Scientist: The target is an IPExxxVDY family protein from Flavobacteriia, possibly a single domain of it.

Target sequence: MAIHKLADWELEEEPYILIAIHSTLEPYRMAYLLNKYLHKSFSRSIKDQDISQLAYTANYPVYKHFDQEQNAPFYLIPNKYWGIATQQPAITGLFDSNESVRVKTVLIKEYGTVDFLLKIEKDEEIFPLKKLLNSIGEIPQVISVYQVDTFKIKQQDYLIFE

Starting minibinder: QDLDNMTKSELKEFIEEVLEEMKELATNDEEKMRVYIQFLDEYEEAVEELSDDEDDEEEKEELRFFLREAIQMLEQWIKDDEENQ

Modelled complex:
Amino acid sequence: MAIHKLADWELEEEPYILIAIHSTLEPYRMAYLLNKYLHKSFSRSIKDQDISQLAYTANYPVYKHFDQEQNAPFYLIPNKYWGIATQQPAITGLFDSNESVRVKTVLIKEYGTVDFLLKIEKDEEIFPLKKLLNSIGEIPQVISVYQVDTFKIKQQDYLIFE
Amino acid sequence: QDLDNMTKSELKEFIEEVLEEMKELATNDEEKMRVYIQFLDEYEEAVEELSDDEDDEEEKEELRFFLREAIQMLEQWIKDDEENQ
Repeated sequence: MAIHKLADWELEEEPYILIAIHSTLEPYRMAYLLNKYLHKSFSRSIKDQDISQLAYTANYPVYKHFDQEQNAPFYLIPNKYWGIATQQPAITGLFDSNESVRVKTVLIKEYGTVDFLLKIEKDEEIFPLKKLLNSIGEIPQVISVYQVDTFKIKQQDYLIFE
Repeated sequence: QDLDNMTKSELKEFIEEVLEEMKELATNDEEKMRVYIQFLDEYEEAVEELSDDEDDEEEKEELRFFLREAIQMLEQWIKDDEENQ
């Protein structure tokens, strides 16, 4: 029985909170509003979240804040962003001599209608989630905000940031 | 330096100057070029949404935030280049 418990601990992922935000803003403006209304310090990470798929590549901007009160990192990332389609040079070369084909991409497909994801690396049992959701929901440019189920996400590594 | 006293037009001029410096540093660096294009795209979209009111304080605050993020990135790139000499 100890062996089974040890295996469970070794396979268990660190808990985190994932919040969906619906807004038509650009990523930098969402970060700005979170800083203003929540008194946080989101700033753009030097490293994007780079996604390479057979059909496209995409580089998602990431905004990071380390919350001193909660002793936890917060990450803001758009769930929708432009990527570059992989290899269509013959058609592109004929009609648009120098531009790559841009495609709209989604980071977390299980929540494909969500505009932004806010990840908090903290156990929700010890985090004031209702207060945070209410505060974000009071931002005028936020259409809606809610917690989402992280267990549905197939590509968990897409939400690991440097 | 004195971002609080700039007009929207002055902030836009400063942002465009920083973006030009970023473009110069990104010319031979694929990763920097991708980041520069993201800043440029977001800036161009933001400018299309600005009102005609030079005194709109909310719009000025958003431009100041963008400018600070761009300067921070540019400063990081300059530091990286100096360390690789």

All structures and outcomes here are computed predictions, not measurements.

The first step is Gln38Lys/Phe65Ile. In the binder's second helix, Gln38 hydrogen-bonds to target Arg44 and the Asn59 backbone, and touches Tyr81. In its third helix, Phe65 rests on target Tyr28, Ala31 and Tyr32. What happens?

Colleague: The variant ranks far lower, with no reliable binding mode. Lysine could be repelled by target Arg44, and isoleucine lacks the broad aromatic face, but either substitution might be responsible.

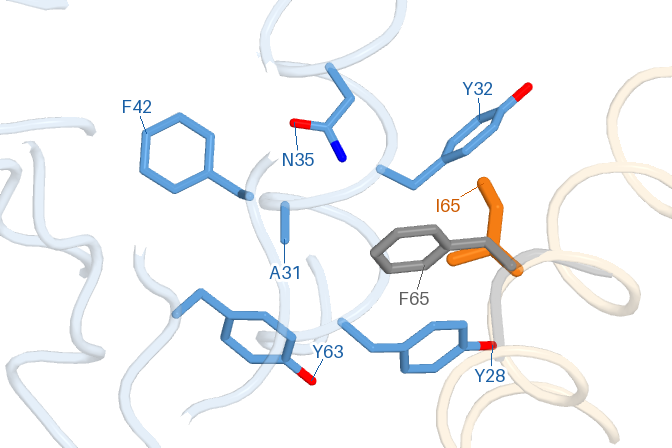
Phe65Ile overlaid on the earlier pose near Tyr28, Ala31 and Tyr32, with the old side chain gray, the new one orange and target residues blue. Only one of the repeated predictions is pictured each time, with dashes for its possible hydrogen bonds; the description keeps to bonds found in a majority of the models.

Scientist: What about Glu58Val/Glu62Asp in the third helix? Glu58 forms a salt bridge with target Lys36, while Glu62 forms one with Arg29 and leans on Tyr32.

Colleague: That is a large predicted loss, and the complex becomes uncertain. Valine removes a charge and aspartate shortens the reach of another, so both bridges may suffer. Their effects can't be separated.

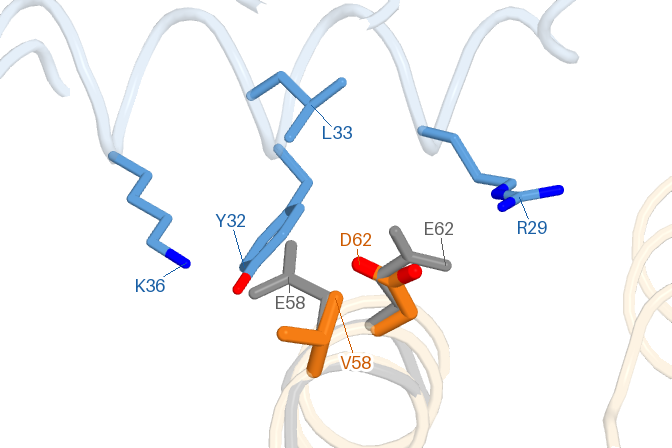
Glu58Val/Glu62Asp overlaid on the earlier pose near target Arg29, Tyr32 and Lys36.

Scientist: And Glu62Phe, at that same position against target Arg29 and Tyr32?

Colleague: Predicted affinity decreases sharply, and no convincing pose emerges. Perhaps a wholly nonpolar ring makes up poorly for the salt bridge beside a charged arginine.

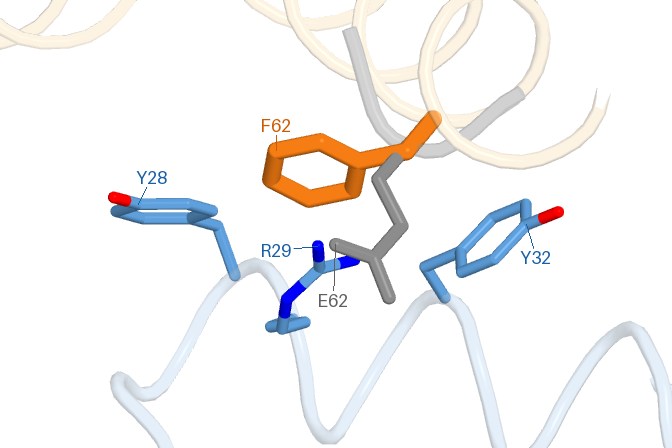
Glu62Phe beside target Tyr28, Arg29 and Tyr32.

Scientist: Next is Phe66Ile, a helical turn further on, where the phenylalanine lies against target Tyr28.

Colleague: It is predicted to be strongly deleterious, leaving the binder's placement unresolved. Isoleucine branches close to the backbone, which may fit this stretch of helix badly.

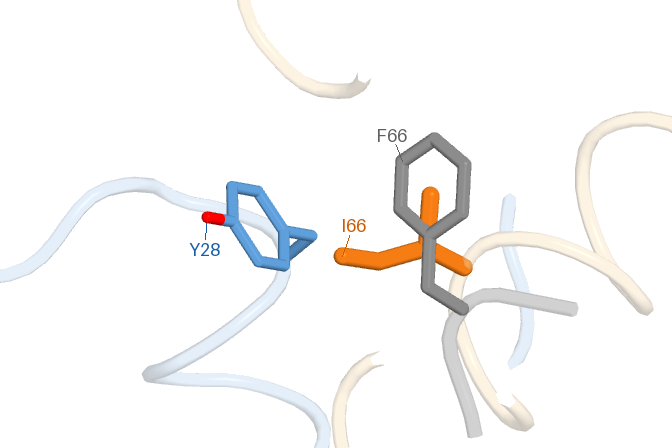
Phe66Ile beside target Tyr28.

Scientist: Glu61, also in the third helix, both touches and hydrogen-bonds to target Tyr32. How does Glu61Tyr fare?

Colleague: It ranks much lower and has no dependable pose. A bulky ring probably can't reproduce the way a flexible carboxylate meets Tyr32. The starting sequence is still the working design.

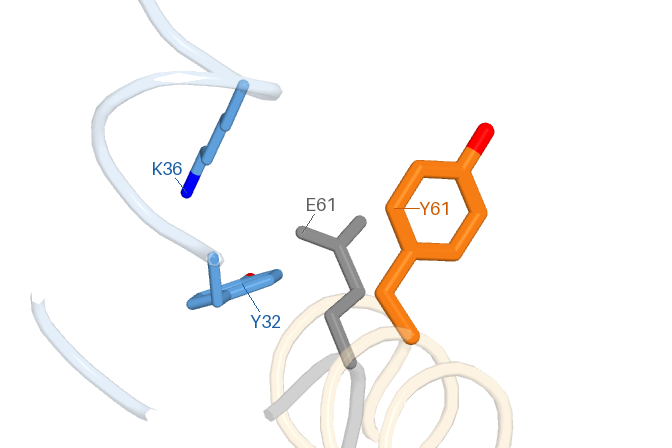
Glu61Tyr near target Tyr32 and Lys36.

Scientist: Then comes Glu62Tyr, again replacing the glutamate that pairs with target Arg29 and touches Tyr32.

Colleague: This is a predicted gain, and it becomes the working design. Tyr62 sits against target Tyr28 and Tyr32. Elsewhere, binder Arg34 gains a salt bridge to target Asp48, though it also nears Arg44, and binder Asp41 loses its bridge to target Arg102. Aromatic packing with a polar tip may suit this site. Given the phenylalanine result, the hydroxyl seems to matter, but no hydrogen bond appears to explain why.

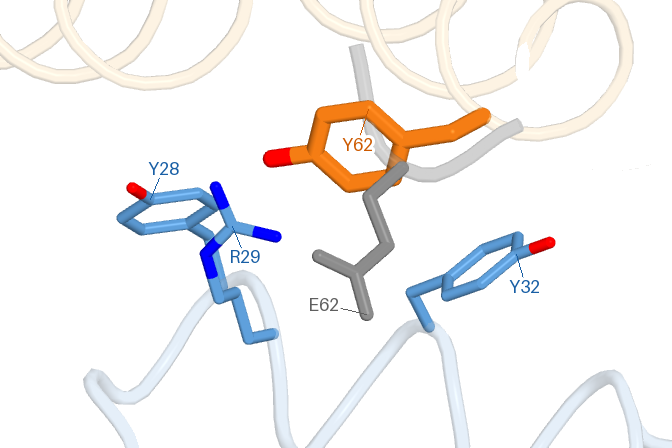
Glu62Tyr among target Tyr28, Arg29 and Tyr32.

Scientist: Leu19 is in the binder's first helix and has no consistent contact with the target. What does Leu19Phe do?

Colleague: It produces a large predicted loss and no trustworthy complex. Interface contacts don't account for that. The larger ring might disturb packing between the binder's own helices.

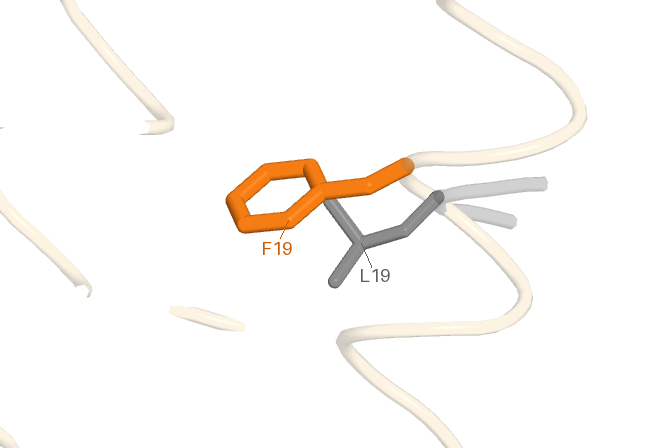
Leu19Phe, with no target residue near enough to draw.

Scientist: In the second helix, Glu42 lies against target Tyr28. What about Glu42Ile?

Colleague: Predicted affinity falls steeply, and the docking is uncertain. Touching a ring need not call for a hydrophobic residue. Glutamate's flexible stem and polar end may fit here better than a stiff, branched side chain.

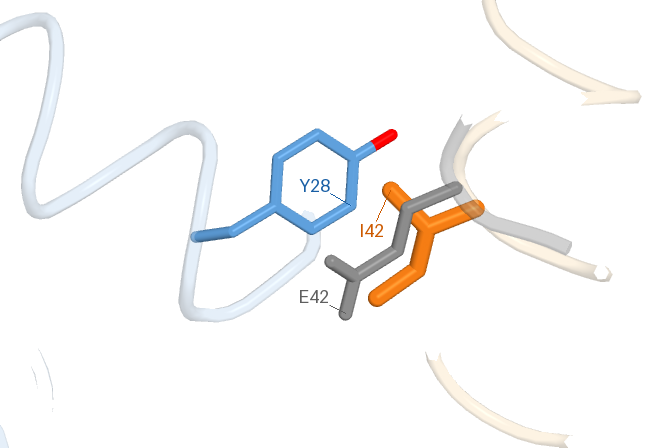
Glu42Ile beside target Tyr28.

Scientist: The next step is Glu69Leu in the third helix. Glu69 touches Ser43 in a target loop, hydrogen-bonding to it and to the Arg44 backbone.

Colleague: That ranks far below the working design, without a credible pose. Leucine's side chain can't form hydrogen bonds, so it would likely leave the loop's polar groups without a partner.

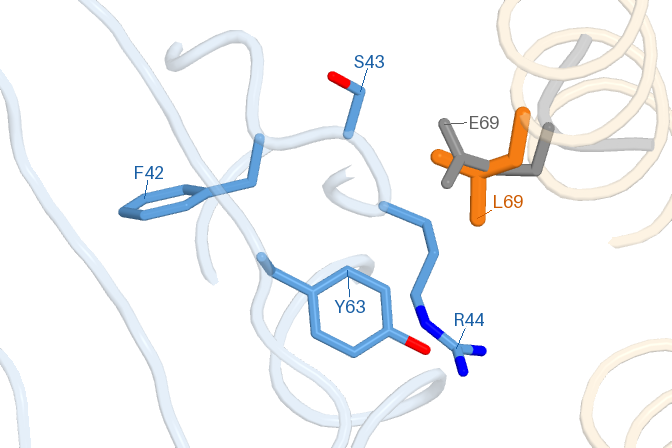
Glu69Leu near target Phe42, Ser43 and Arg44.

Scientist: Arg34, in the second helix, pairs with target Asp48, lies near Arg44, and both touches and hydrogen-bonds to Asn59 on a strand. How does Arg34Lys compare?

Colleague: It is predicted to be very deleterious. Lys34 only grazes Asn59, and the salt bridge is gone. Positive charge alone seems insufficient, perhaps because arginine's broad guanidinium group can engage Asp48 and Asn59 together.

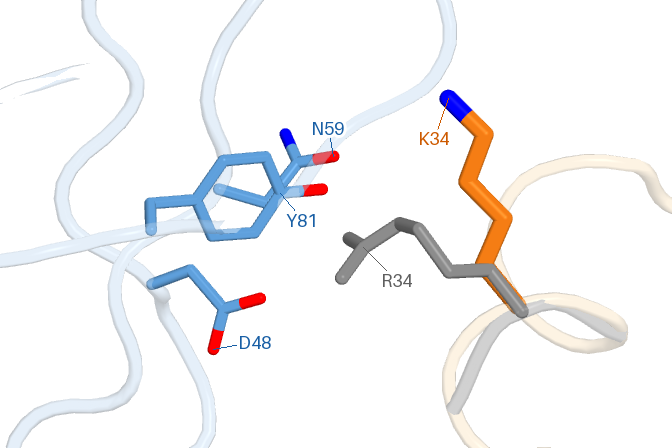
Arg34Lys near target Asp48, Asn59 and Tyr81.

Scientist: And Gln72Arg? This third-helix glutamine hydrogen-bonds to target Ser43.

Colleague: A large predicted loss follows. Arg72 bonds to the target's Arg44 backbone, but the binder shifts. Its Arg34 loses target Asp48, while its Glu16 and Lys23 approach like charges, target Glu26 and Arg44 respectively. A new bridge from binder Glu59 to target Arg29 evidently doesn't compensate. The longer, positive side chain may be hard to accommodate at this loop.

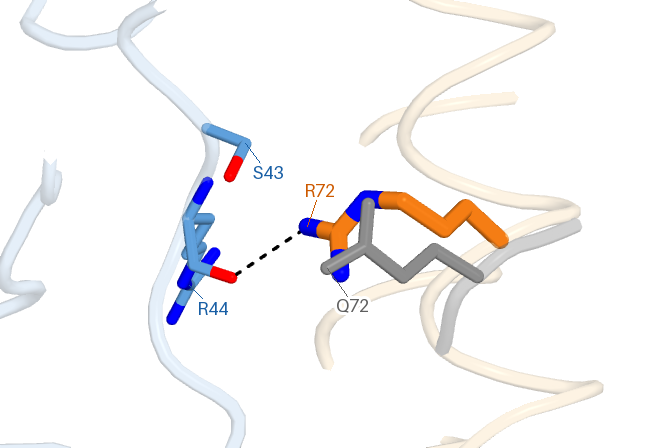
Gln72Arg beside target Ser43 and Arg44.

Scientist: Now consider Phe66Leu/Trp77Tyr, both in the third helix. In the working design, neither original residue touches the target consistently.

Colleague: The pair ranks higher and is carried forward. Tyr77 meets Ile46 in the target loop, while Leu66 has no lasting target contact. Binder Val35 and Phe39 now touch target Arg44 and Tyr28 respectively, although the Glu58 bridge to target Lys36 and the Arg34 hydrogen bond to target Asn59 drop out. The smaller side chains may let the helices settle against the target, but neither substitution can be credited alone. Leucine branches further from the backbone than isoleucine, which might explain why it is tolerated at 66, though the surrounding sequence differs too.

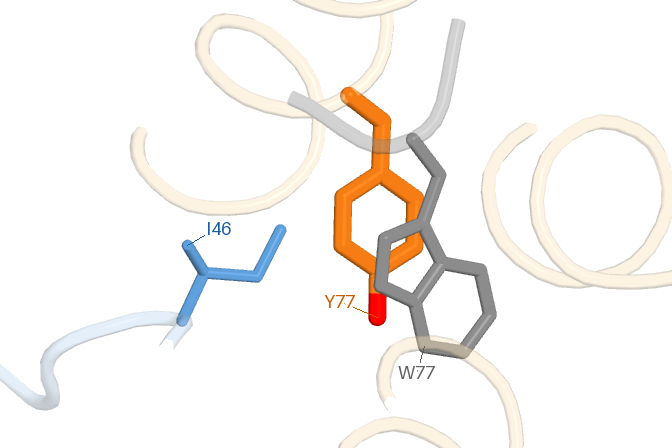
Trp77Tyr beside target Ile46.

Scientist: Binder Tyr62 now rests on target Arg29 and Tyr32. What happens with Tyr62Ala?

Colleague: Predicted affinity drops a long way, and no clear binding mode remains. A methyl group presumably can't cover the surface that the tyrosine did.

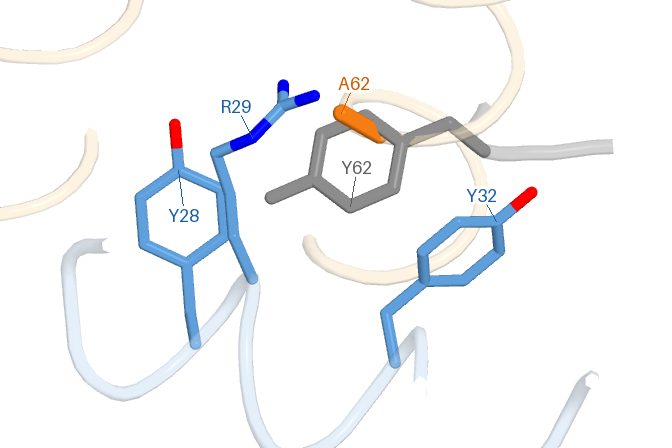
Tyr62Ala near target Tyr28, Arg29 and Tyr32.

Scientist: What about Leu74Ala, at a third-helix position that makes no regular contact with the target?

Colleague: It ranks much lower, with the complex poorly defined. The contacts offer no explanation. Leu74 may fill the binder's core and help hold the binding helices in place.

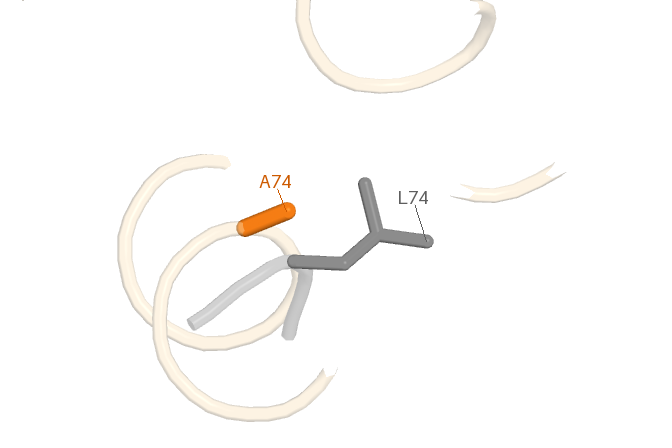
Leu74Ala, with no target residue close enough to show.

Scientist: Next is Tyr62His/Glu69Gln. Tyr62 covers target Arg29 and Tyr32, while Glu69 touches target Tyr28 and Ser43 and bonds to the Arg44 backbone.

Colleague: Together they are predicted to be strongly deleterious. His62 keeps only Tyr32. Gln69 still touches Ser43 and bonds to the backbone of target Phe42 and Arg44, but leaves Tyr28. Binder Phe39 also loses target Tyr28, and binder Glu61 loses target Tyr32. Thinner packing on the target helix may outweigh the new hydrogen bonds, though which substitution causes it is unclear.

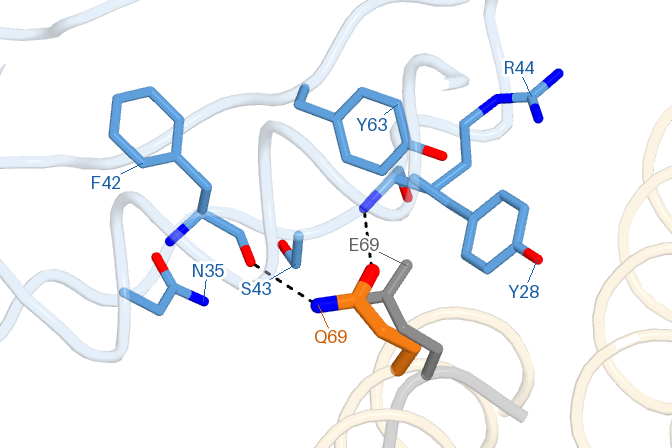
Glu69Gln near target Tyr28, Phe42, Ser43 and Arg44.

Scientist: And Phe65Tyr, where the binder's ring sits on target Tyr28, Ala31 and Tyr32?

Colleague: It is predicted to be about neutral, so the working design keeps phenylalanine. Tyr65 stays against both tyrosines and adds a hydrogen bond to the Tyr28 backbone, but loses Ala31. The ring probably does most of the work, with the new bond roughly offsetting the lost packing.

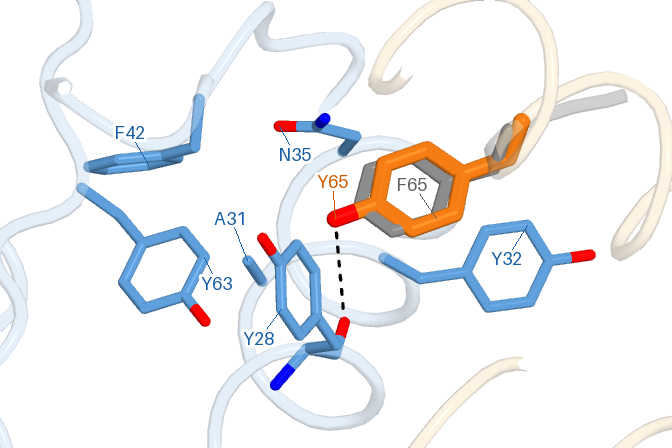
Phe65Tyr among target Tyr28, Ala31 and Tyr32.

Scientist: Glu59, early in the binder's third helix, has no persistent target contact. What does Glu59Asp do?

Colleague: Predicted affinity increases, and this becomes the working design. Asp59 makes no steady contact either, but binder Val35 now reaches target Ile46, and binder Gln38 touches target Tyr28 and Pro61. The effect looks indirect, possibly a small adjustment of the helices, and the contacts don't reveal its cause.

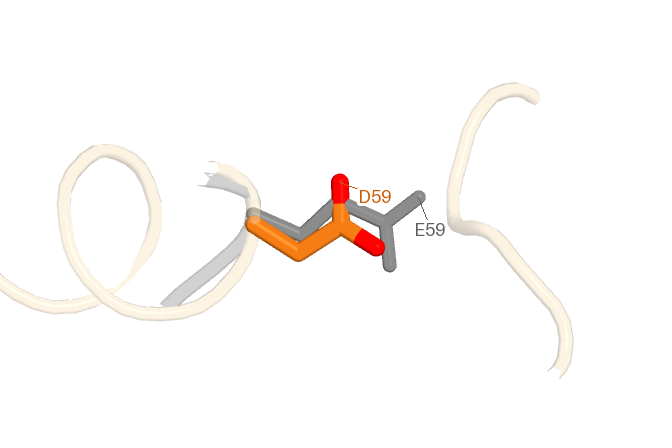
Glu59Asp, with no target residue within drawing range.

Scientist: How about Arg34Asp? The arginine currently pairs with target Asp48, and touches and hydrogen-bonds to Asn59.

Colleague: That is a large predicted loss. Asp34 puts a negative charge near Asp48 and no longer engages Asn59, and binder Gln72 loses its bond to the target's Arg44 backbone. Repulsion probably replaces attraction. Together with the lysine result, this suggests that both arginine's charge and its shape matter.

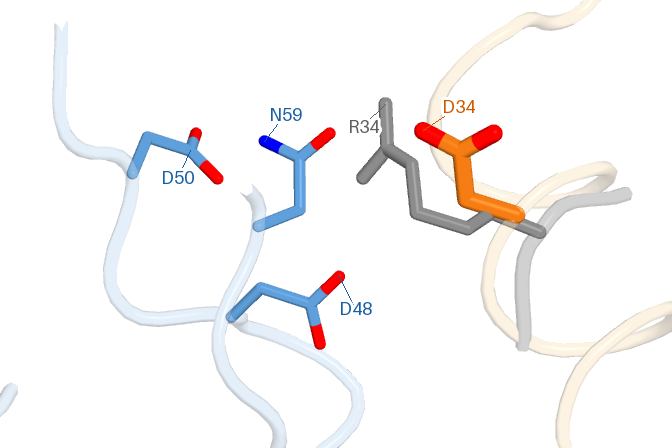
Arg34Asp near target Asp48, Asp50 and Asn59.

Scientist: Which design comes out best overall?

Colleague: The one carrying Glu59Asp/Glu62Tyr/Phe66Leu/Trp77Tyr. It ranks far higher than the start, and its interface is predicted with confidence.

Final sequence: QDLDNMTKSELKEFIEEVLEEMKELATNDEEKMRVYIQFLDEYEEAVEELSDDEDDEEDKEYLRFLLREAIQMLEQYIKDDEENQ

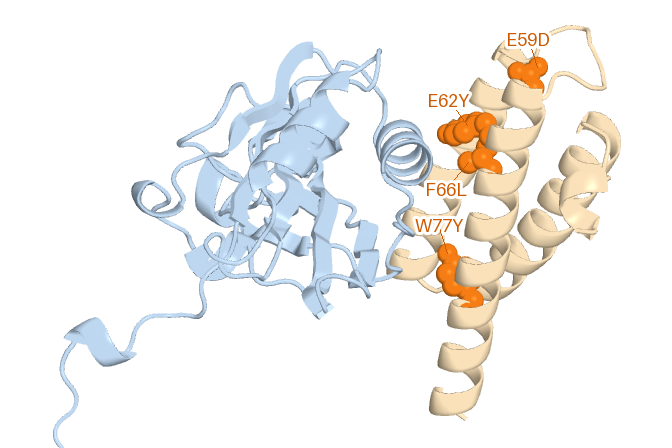
The whole final complex, with the target pale blue, the binder pale orange and side chains that differ from the start as orange spheres.

Scientist: So what does this target want from a binder?

Colleague: Against the target helix bearing Tyr28, Arg29, Ala31 and Tyr32, the predictions favor aromatic rings: tyrosine specifically at binder position 62, and phenylalanine or tyrosine at 65. Binder Phe39 and Glu42 also cover target Tyr28. Acidic residues border this patch, with binder Glu49 pairing with target Arg29, and binder Glu61 engaging target Tyr32 and Lys36.

At the target's Ser43 and Arg44, they favor polar partners, with binder Glu69 and Gln72 bonding to the loop backbone and binder Gln38 to Arg44 and nearby Tyr63. Target Ile46 is covered by binder Val35, Gln76 and Tyr77. Binder position 34 prefers arginine, which spans target Asp48 and Asn59. Without touching the target steadily, aspartate at 59 is favored, as is leucine at 66 when accompanied by Tyr77.

The predictions argue against hydrophobic replacements for binder Glu42 or Glu69, tyrosine at 61, phenylalanine or alanine at 62, isoleucine at 66, arginine at 72, and lysine or aspartate at 34. They also favor leaving Leu19 and Leu74 alone, probably because these support the fold that presents the interface.